Target, a DUF2914 domain-containing protein from Gallaecimonas: MGLALPALAQDLQLARSLLCRDVVQREPAGIIEAEQLPAGVDKLVLFTEIKDGSGQKVHHRWYHNGELQADVALRIGADRWRTWSEKKVSPGQWRLEVLNDGGDLLYQRTLTLGPVESPSP
Starting binder, an antibody Fv made of a VH and a VL chain: VH: QVQLQQPGTELVKPGASVKLSCKASGYIFTEFNMHWVKQRPGQGLEWIGHINTNNGRTNYNEKFKRMATLTVDKSSSTAYMQLSSLTSEDSAVYYCARESRIFLNTMAYWGQGTSVTVSS VL: EIQMTQTTSSLSASLGDRVTISCRASQDIDGYLNWYQQKPDGTVKLLIYYASILHSGVPSRFSGSGSGTDYSLTISNLEQEDIATYFCQQGYDSPLTFGGGTKLEIK

Folding the sequences together gives this model.
């Protein structure tokens, strides 16, 4: 038997992590820079590109008004890997998190999807 | 609006340490990595590293790993960089910069920089 | 580590000119290329990210282009406030690295 495998997985890194409206040919479209979006937006995409994570997973967590809506585990198939999750959304405060397999927070973002009538905090 | 406040100057003796501060305001501090960048007089920019302001995880340029330590204080929304065992080659302006909301490894908002002078 | 080269260290141009600043990476960086402006007082601002996307609040006379190893920043209709040093920076791989800078002067 050769050398023992290293005890650690290589720490995966985010190259990109962003919100967008869609993914076309594996690239984000309609990239969202704003902290607030108008009413009428009904789908969001959390797009991530991962470096050095082959064989590991990245996790996308979606919170709406503090309540967990989805926890998506996404397998990483190569040393440079694009993966995304999408969610049908409604007005309110959304928090997005990207985590590694160890539960370490790699990225988070909060945005307000503008209501016809926003709830008060 | 995003603001990163850094002290203007620090005078330090060779072999000593200094702890530089970067106080953030106008945004949710824990949502963005904080980067640190060095610029010697008349020179270009060198990336020192960044810190995840939520959990304290760091990523360093190997050139600086032995002398720079990045930390955060979430309660005061302040990032810190300690530089140790200073030499004259460490005389420079040191910037903190907040990462972009969109792209990692993109420094969207910069402090005014702290000028560190190492002399006897 | 990825080396970023800006072969032109200084550049003189007239008001209203169109100038192009070049940046080359030592390997393919897949468009993970940012441009920064540093004013003479030391103030640094992001201009362009991901090779061609204009940062919020940046005048449209700034544009970026390129792919692979070769990138450029173009300033059209040069204005007095554009006196600055311009740095490219790759975000593809750690450590993050900057070009040596191109100082723009108005003659």
């Amino acid at each position: 038997m050769g050398l023992a495998l290293p005890a650690l997985a290589q720490d995966l890194q985010l190259a990109r992590s962003l919100l967008c409206r869609d993914v076309v040919q594996r690239e984000p479209a309609g990239i969202i820079e704003a902290e607030q979006l108008p009413a009428g937006v009904d789908k969001l995409v959390l797009f991530t590109e991962i470096k050095d994570g082959s064989g590991q997973k990245v996790h996308h967590r979606w919170y709406h008004n503090g309540e967990l809506q989805a926890d998506v585990a996404l397998r990483i198939g190569a040393d440079r890997w694009r993966t995304w999750s999408e969610k049908k959304v409604s007005p309110g405060q959304w928090r997005l998190e990207v985590l590694n397999d160890g539960g370490d927070l790699l990225y988070q973002r909060t945005l307000t999807l503008g209501p016809v009538e926003s709830p008060s905090p | 609006q995003v603001q990163l406040q850094q002290p203007g100057t620090e005078l330090v003796k060779p072999g000593a340490s200094v702890k530089l501060s970067c106080k953030a305001s106008g945004y949710i501090f824990t949502e963005f990595n904080m980067h640190w960048v060095k610029q010697r007089p008349g020179q270009g920019l060198e990336w020192i590293g960044h810190i995840n302001t939520n959990n304290g995880r760091t990523n360093y340029n190997e050139k600086f790993k032995r002398m720079a330590t990045l930390t955060v204080d979430k309660s005061s929304s302040t990032a810190y960089m300690q530089l140790s065992s200073l030499t004259s080659e460490d005389s420079a302006v040191y910037y903190c910069a907040r990462e972009s909301r969109i792209f990692l490894n993109t420094m969207a908002y910069w402090g005014q920089g702290t000028s560190v002078t190492v002399s006897s | 580590e990825i080396q970023m080269t800006q072969t032109t260290s200084s550049l003189s141009a007239s008001l209203g000119d169109r100038v192009t600043i070049s940046c080359r990476a030592s390997q393919d960086i897949d468009g993970y290329l940012n441009w920064y402006q540093q004013k003479p007082d030391g103030t640094v601002k992001l201009l362009i990210y991901y090779a061609s996307i204009l940062h919020s609040g940046v005048p449209s006379r700034f544009s970026g282009s390129g792919s692979g190893t070769d990138y450029s920043l173009t300033i059209s209709n040069l204005e007095q406030e554009d006196i600055a040093t311009y740095f490219c920076q790759q975000g593809y791989d750690s450590p993050l690295t900057f070009g040596g800078g191109t100082k723009l002067e108005i003659k």

Residues are numbered sequentially along each chain. Everything reported here, structures and binding outcomes alike, is the output of computation, and no experiment has tested it.

The modelled site on the target is a patch of strands and loops with both greasy and charged character. L14, A15, R16 and L18 lie along one strand, E49, K51 and R80 on neighboring strands, and E33, E35, D104 and L105 in loops. In the starting design, the third VH loop (CDR-H3) covers the center: R101 forms a salt bridge with target E35, while I102, F103 and L104 pack against target L18, R16 and L14. In the second VH loop (CDR-H2), the N52 and N55 side chains hydrogen-bond to the backbone of target L105, and R57 pairs with target D104. The VL chain covers the other side, where Y32 reaches target A15, R80 and E49, Y92 packs on target R80, and D93 pairs with target K51.

With VH E99→S, the binder is predicted to bind the target much more tightly. This variant becomes the working design. Position 99 lies near the start of CDR-H3, and neither the original glutamate nor the new serine holds a steady contact with the target. The substitution removes a negative charge, but the contacts do not explain the size of the gain.

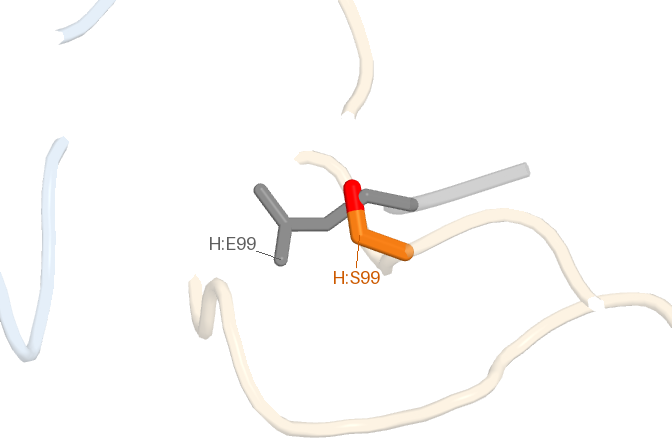
VH E99→S, with the old side chain in gray and the new one in orange; no target residue (blue) is close enough to be drawn. The close-ups each come from a single predicted structure, whose polar contacts are dashed; the description keeps to bonds found in a majority of the models.

The binder with VL D30→E is predicted to perform about as well as the working design, which stays as it is. Position 30 is in the first VL loop, where the aspartate sits close to target E49, a residue of like charge. Glutamate keeps both the charge and the unfavorable proximity, which probably explains why so little changes.

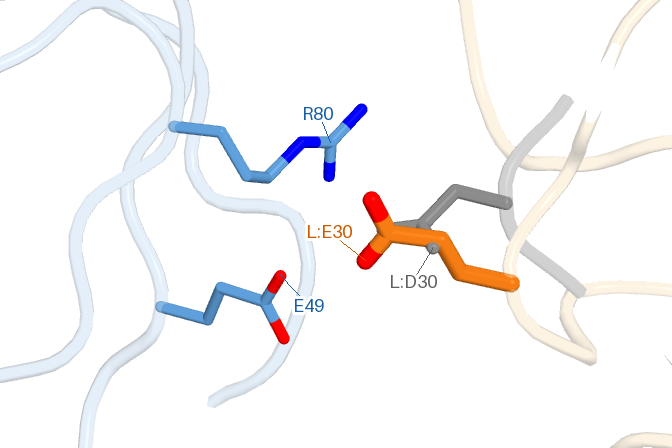
VL D30→E, shown with target E49 and R80.

Bearing the VH R101→T substitution, the binder is predicted to bind the target less strongly, and the variant is not kept. R101 forms a salt bridge with target E35, packs on target R109 despite their like charges, and makes a hydrogen bond from its backbone to target Y107. Threonine keeps only faint contacts with target S17, Y107 and R109. The likely cost is the lost charge pairing, since threonine is short and neutral.

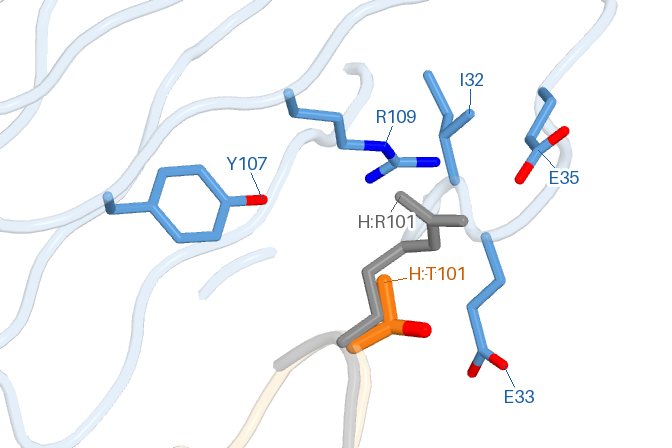
VH R101→T, shown with target I32, E33, E35, Y107 and R109.

Grafting VH N52→T onto the working design is expected to leave its grip on the target about the same, so the design is unchanged. The asparagine side chain hydrogen-bonds to the backbone of target L105; threonine loses that bond and only grazes target L105 and L106. This hydrogen bond therefore seems to contribute little by itself.

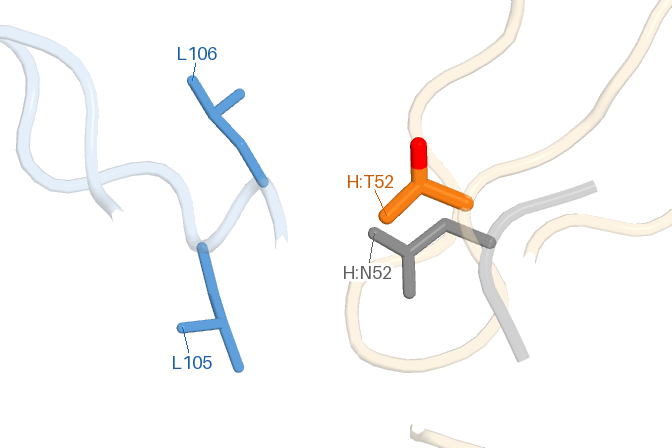
VH N52→T, shown with target L105 and L106.

Consider next VH L104→F, which is predicted to hurt binding and is set aside. L104, in CDR-H3, packs on target L14. Phenylalanine does so too, and adds packing on target S17 and Y107 as well as a backbone-to-backbone hydrogen bond with target A15. The contact list grows while the prediction worsens, so the contacts do not account for the result; the larger ring may simply fit poorly.

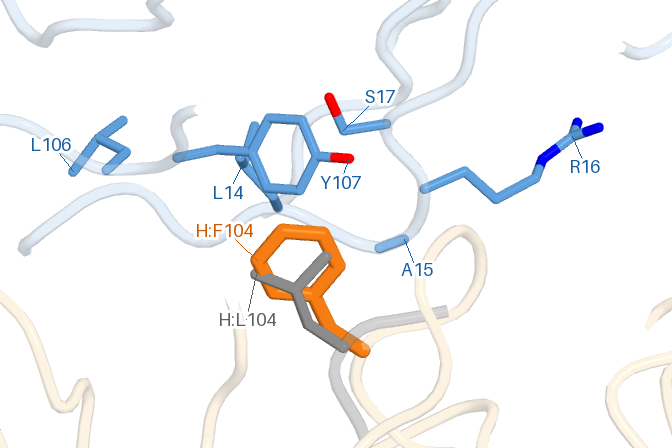
VH L104→F, shown with target L14, A15, R16, S17, L106 and Y107.

With VL Y32→W, the binder is predicted to bind the target about as tightly as before, and the working design stands. The tyrosine packs on target A15 and hydrogen-bonds to target E49. Tryptophan loses that bond but packs on target A15, R16 and E49. Elsewhere, VH N52 gains a hydrogen bond to the backbone of target L106, and VL D30 is no longer close to target E49. Broader aromatic packing may offset the lost hydrogen bond.

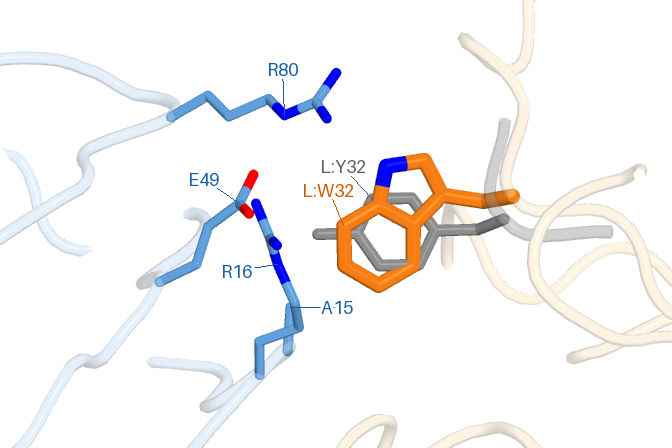
VL Y32→W, shown with target A15, R16, E49 and R80.

The binder with VH L104→G is predicted to underperform the working design and is dropped. Glycine has no side chain to replace leucine's packing on target L14, and leaves only a slight contact with target A15. The backbone hydrogen bond from VH R101 to target Y107 also disappears. Loss of greasy bulk is the probable reason.

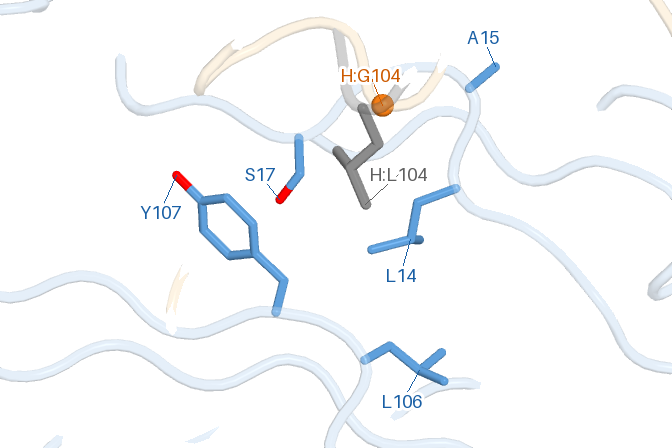
VH L104→G, shown with target L14, A15, S17, L106 and Y107.

Bearing the VH N52→D substitution, the binder is predicted to bind the target far less strongly, and the variant is rejected. As with threonine, the hydrogen bond to the backbone of target L105 is lost and only light contact with target L105 and L106 remains. Because threonine loses the same bond at no clear cost, the added negative charge is the likelier culprit, although no recorded contact shows a clash of charges.

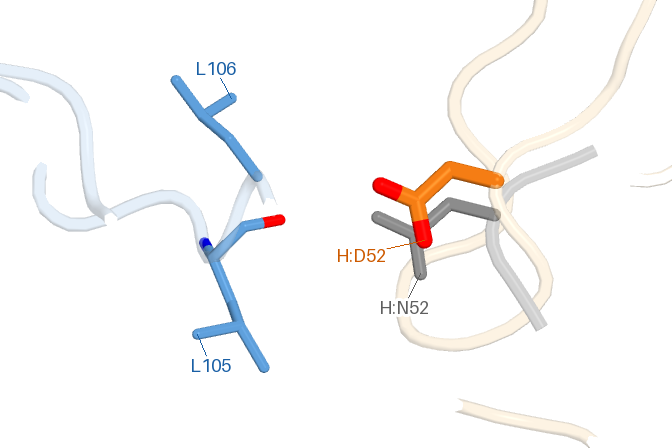
VH N52→D, shown with target L105 and L106.

Grafting VH I102→L onto the working design is expected to loosen its grip on the target, so isoleucine stays. Both residues pack on target L18 and E33, and both keep a backbone-to-backbone hydrogen bond with target S17. The contacts are the same and do not explain the loss; the different shape of the leucine side chain may matter.

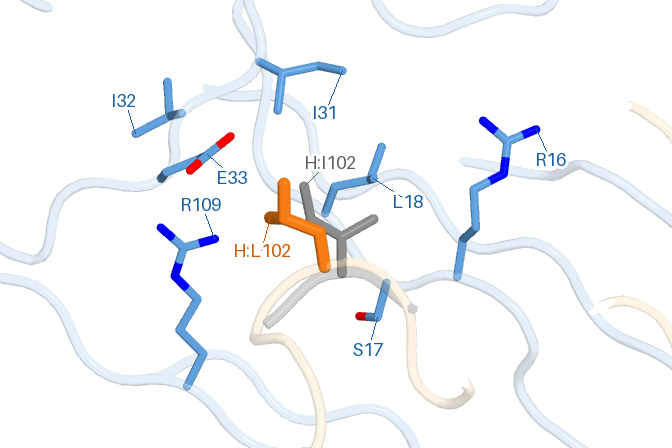
VH I102→L, shown with target R16, S17, L18, I31, I32, E33 and R109.

The next substitution is VH I102→D. It is predicted to help binding, and this variant becomes the working design. Aspartate keeps the backbone pairing with target S17 and the packing on target L18, gives up the packing on target E33, and forms a salt bridge with target R109. That new pairing of opposite charges plausibly outweighs the greasy contact it replaces.

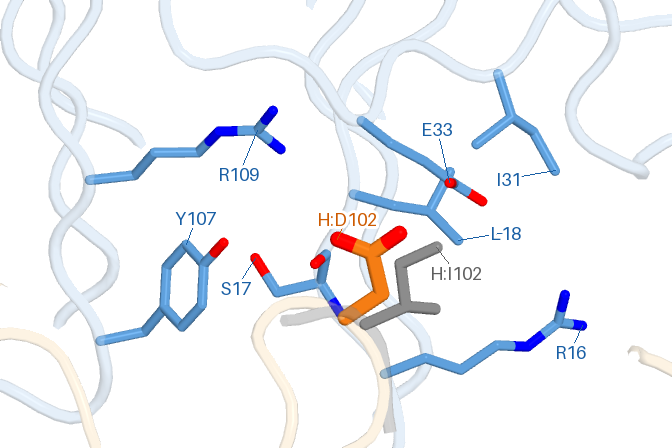
VH I102→D, shown with target R16, S17, L18, I31, E33, Y107 and R109.

With VH R101→Y, the binder is predicted to bind the target less tightly, and R101 is retained. Tyrosine packs on target L18, I31, I32, E33 and R109, and its side chain hydrogen-bonds to the backbone of target L19 and I32. Yet the salt bridge with target E35 is gone, and so is the one between VH D102 and target R109. Contact is plentiful, but it apparently does not make up for the lost charge pairs.

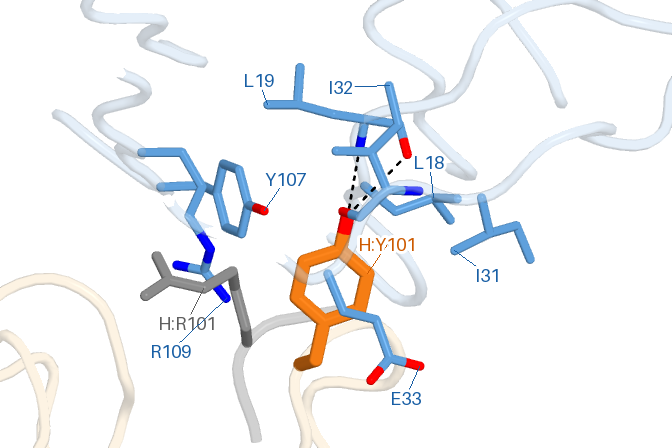
VH R101→Y, shown with target L18, L19, I31, I32, E33, Y107 and R109.

The binder with VH F103→K is predicted to fall far short of the working design and is discarded. F103 packs on target R16 from CDR-H3. Lysine still touches that arginine, but swaps an aromatic ring for a positive charge beside another positive charge, a likely source of repulsion. The salt bridge from VH D102 to target R109 and the backbone pairing of VH L104 with target A15 are lost as well.

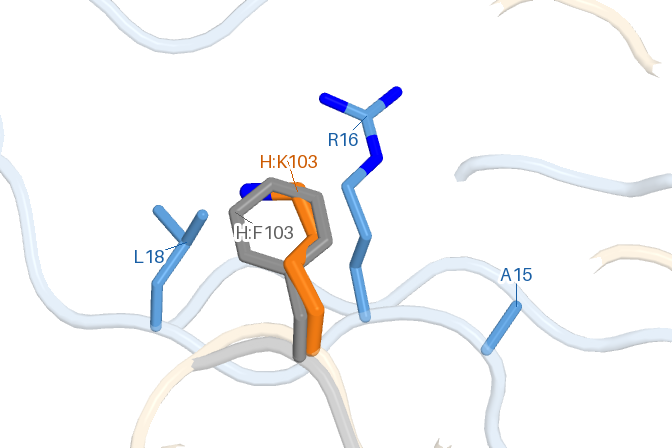
VH F103→K, shown with target A15, R16 and L18.

Bearing the VL Y92→Q substitution, the binder is predicted to bind the target with nearly unchanged strength, and the working design stays as it is. Y92, in the third VL loop, packs on target K51. Glutamine loses this packing, but its backbone hydrogen-bonds to the same lysine. One modest contact appears to stand in for another.

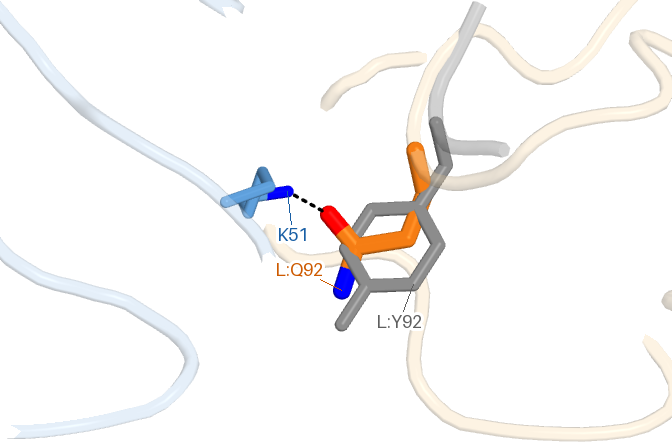
VL Y92→Q, shown with target K51.

Grafting VL Y32→H onto the working design is expected to improve its grip on the target, and the variant is carried forward. The tyrosine packs on target A15 and R16 and hydrogen-bonds to target R16 and E49. Histidine keeps the packing on R16 and the bond to E49, but loses the rest. Gains appear elsewhere: VH D102 hydrogen-bonds to target Y107, VH L104 packs on target R16, and VL D30 forms a salt bridge with target R82. The smaller ring may let these neighbors settle better.

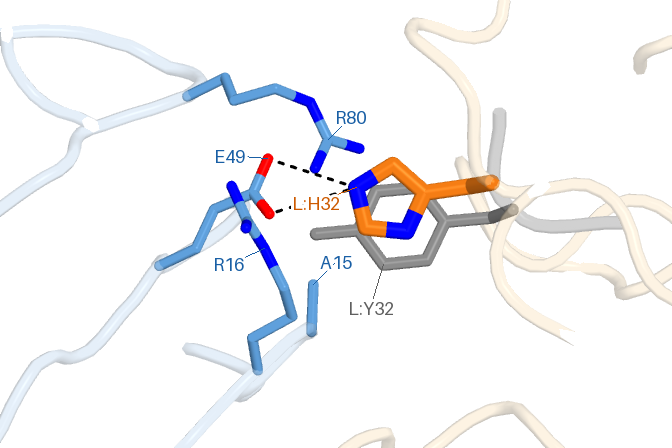
VL Y32→H, shown with target A15, R16, E49 and R80.

Position 102 comes up again with VH D102→L, which is predicted to hurt binding badly, so aspartate remains. Leucine packs on target L18, I31 and E33 and keeps the backbone pairing with target S17, but it cannot replace the salt bridge with target R109 or the hydrogen bond to target Y107. The VL contacts of D30 with target R82 and of Y50 with target R16 also vanish. Losing the charge is the probable main cost.

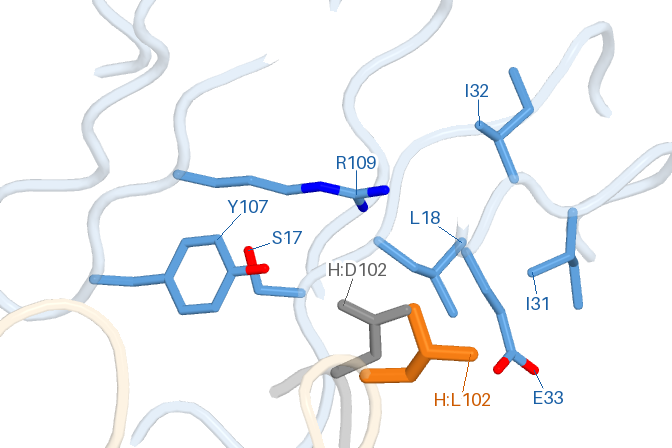
VH D102→L, shown with target S17, L18, I31, I32, E33, Y107 and R109.

With VH F103→E, the binder is predicted to bind the target less tightly, and phenylalanine is kept. The ring packs on target R16 and L18; glutamate touches only R16, with no salt bridge despite the opposite charges. The salt bridge from VH R57 to target D11 and the hydrogen bond from VH D102 to target Y107 are lost too. As with lysine, a charged chain seems a poor substitute for the aromatic ring.

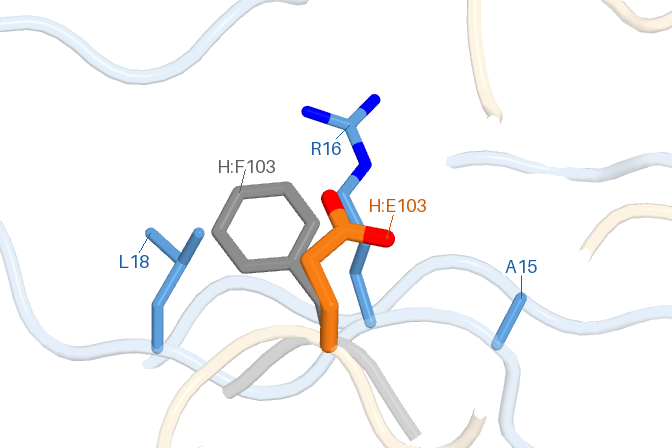
VH F103→E, shown with target A15, R16 and L18.

The best design overall is therefore the one carrying VH E99→S, VH I102→D and VL Y32→H, and it is predicted to bind far better than the start.

Final binder, VH and VL: VH: QVQLQQPGTELVKPGASVKLSCKASGYIFTEFNMHWVKQRPGQGLEWIGHINTNNGRTNYNEKFKRMATLTVDKSSSTAYMQLSSLTSEDSAVYYCARSSRDFLNTMAYWGQGTSVTVSS VL: EIQMTQTTSSLSASLGDRVTISCRASQDIDGHLNWYQQKPDGTVKLLIYYASILHSGVPSRFSGSGSGTDYSLTISNLEQEDIATYFCQQGYDSPLTFGGGTKLEIK

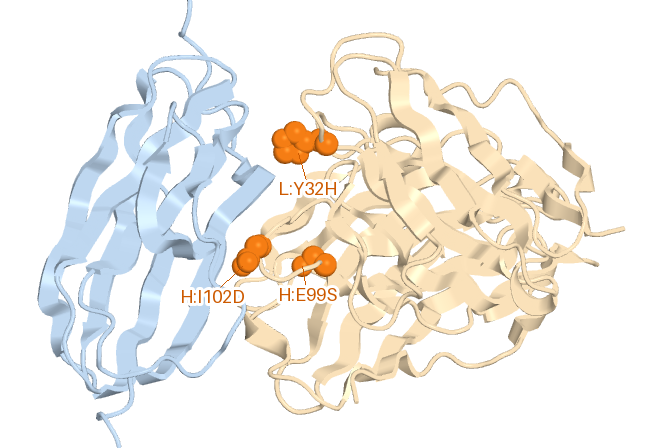
The whole final complex, with the target in pale blue, the binder in pale orange, and the side chains that differ from the start as orange spheres.

For this target, the predictions favor a CDR-H3 that combines charge with greasy packing. At VH 101 they favor arginine, which pairs with target E35; neither a small polar residue nor a large aromatic one replaces it. At VH 102 they favor aspartate facing target R109, with leucine worse in both settings tried. VH 103 calls for an aromatic ring against target R16 and L18, and either charge there is best avoided, positive most of all. VH 104 suits a mid-sized greasy residue, since both glycine and phenylalanine are predicted to weaken binding.

Around this core, VH 52 tolerates a neutral polar residue but not an acid. VL 32 accepts several aromatic rings, with histidine favored, while VL 30 and VL 92 tolerate the conservative and polar swaps tried. Serine at VH 99 brings a large predicted gain that the contacts leave unexplained, so it is a less certain guide to other binders. The salt bridges from VH R57 to target D11 and D104, and from VL D93 to target K51, look worth keeping, though no variant tests those positions directly.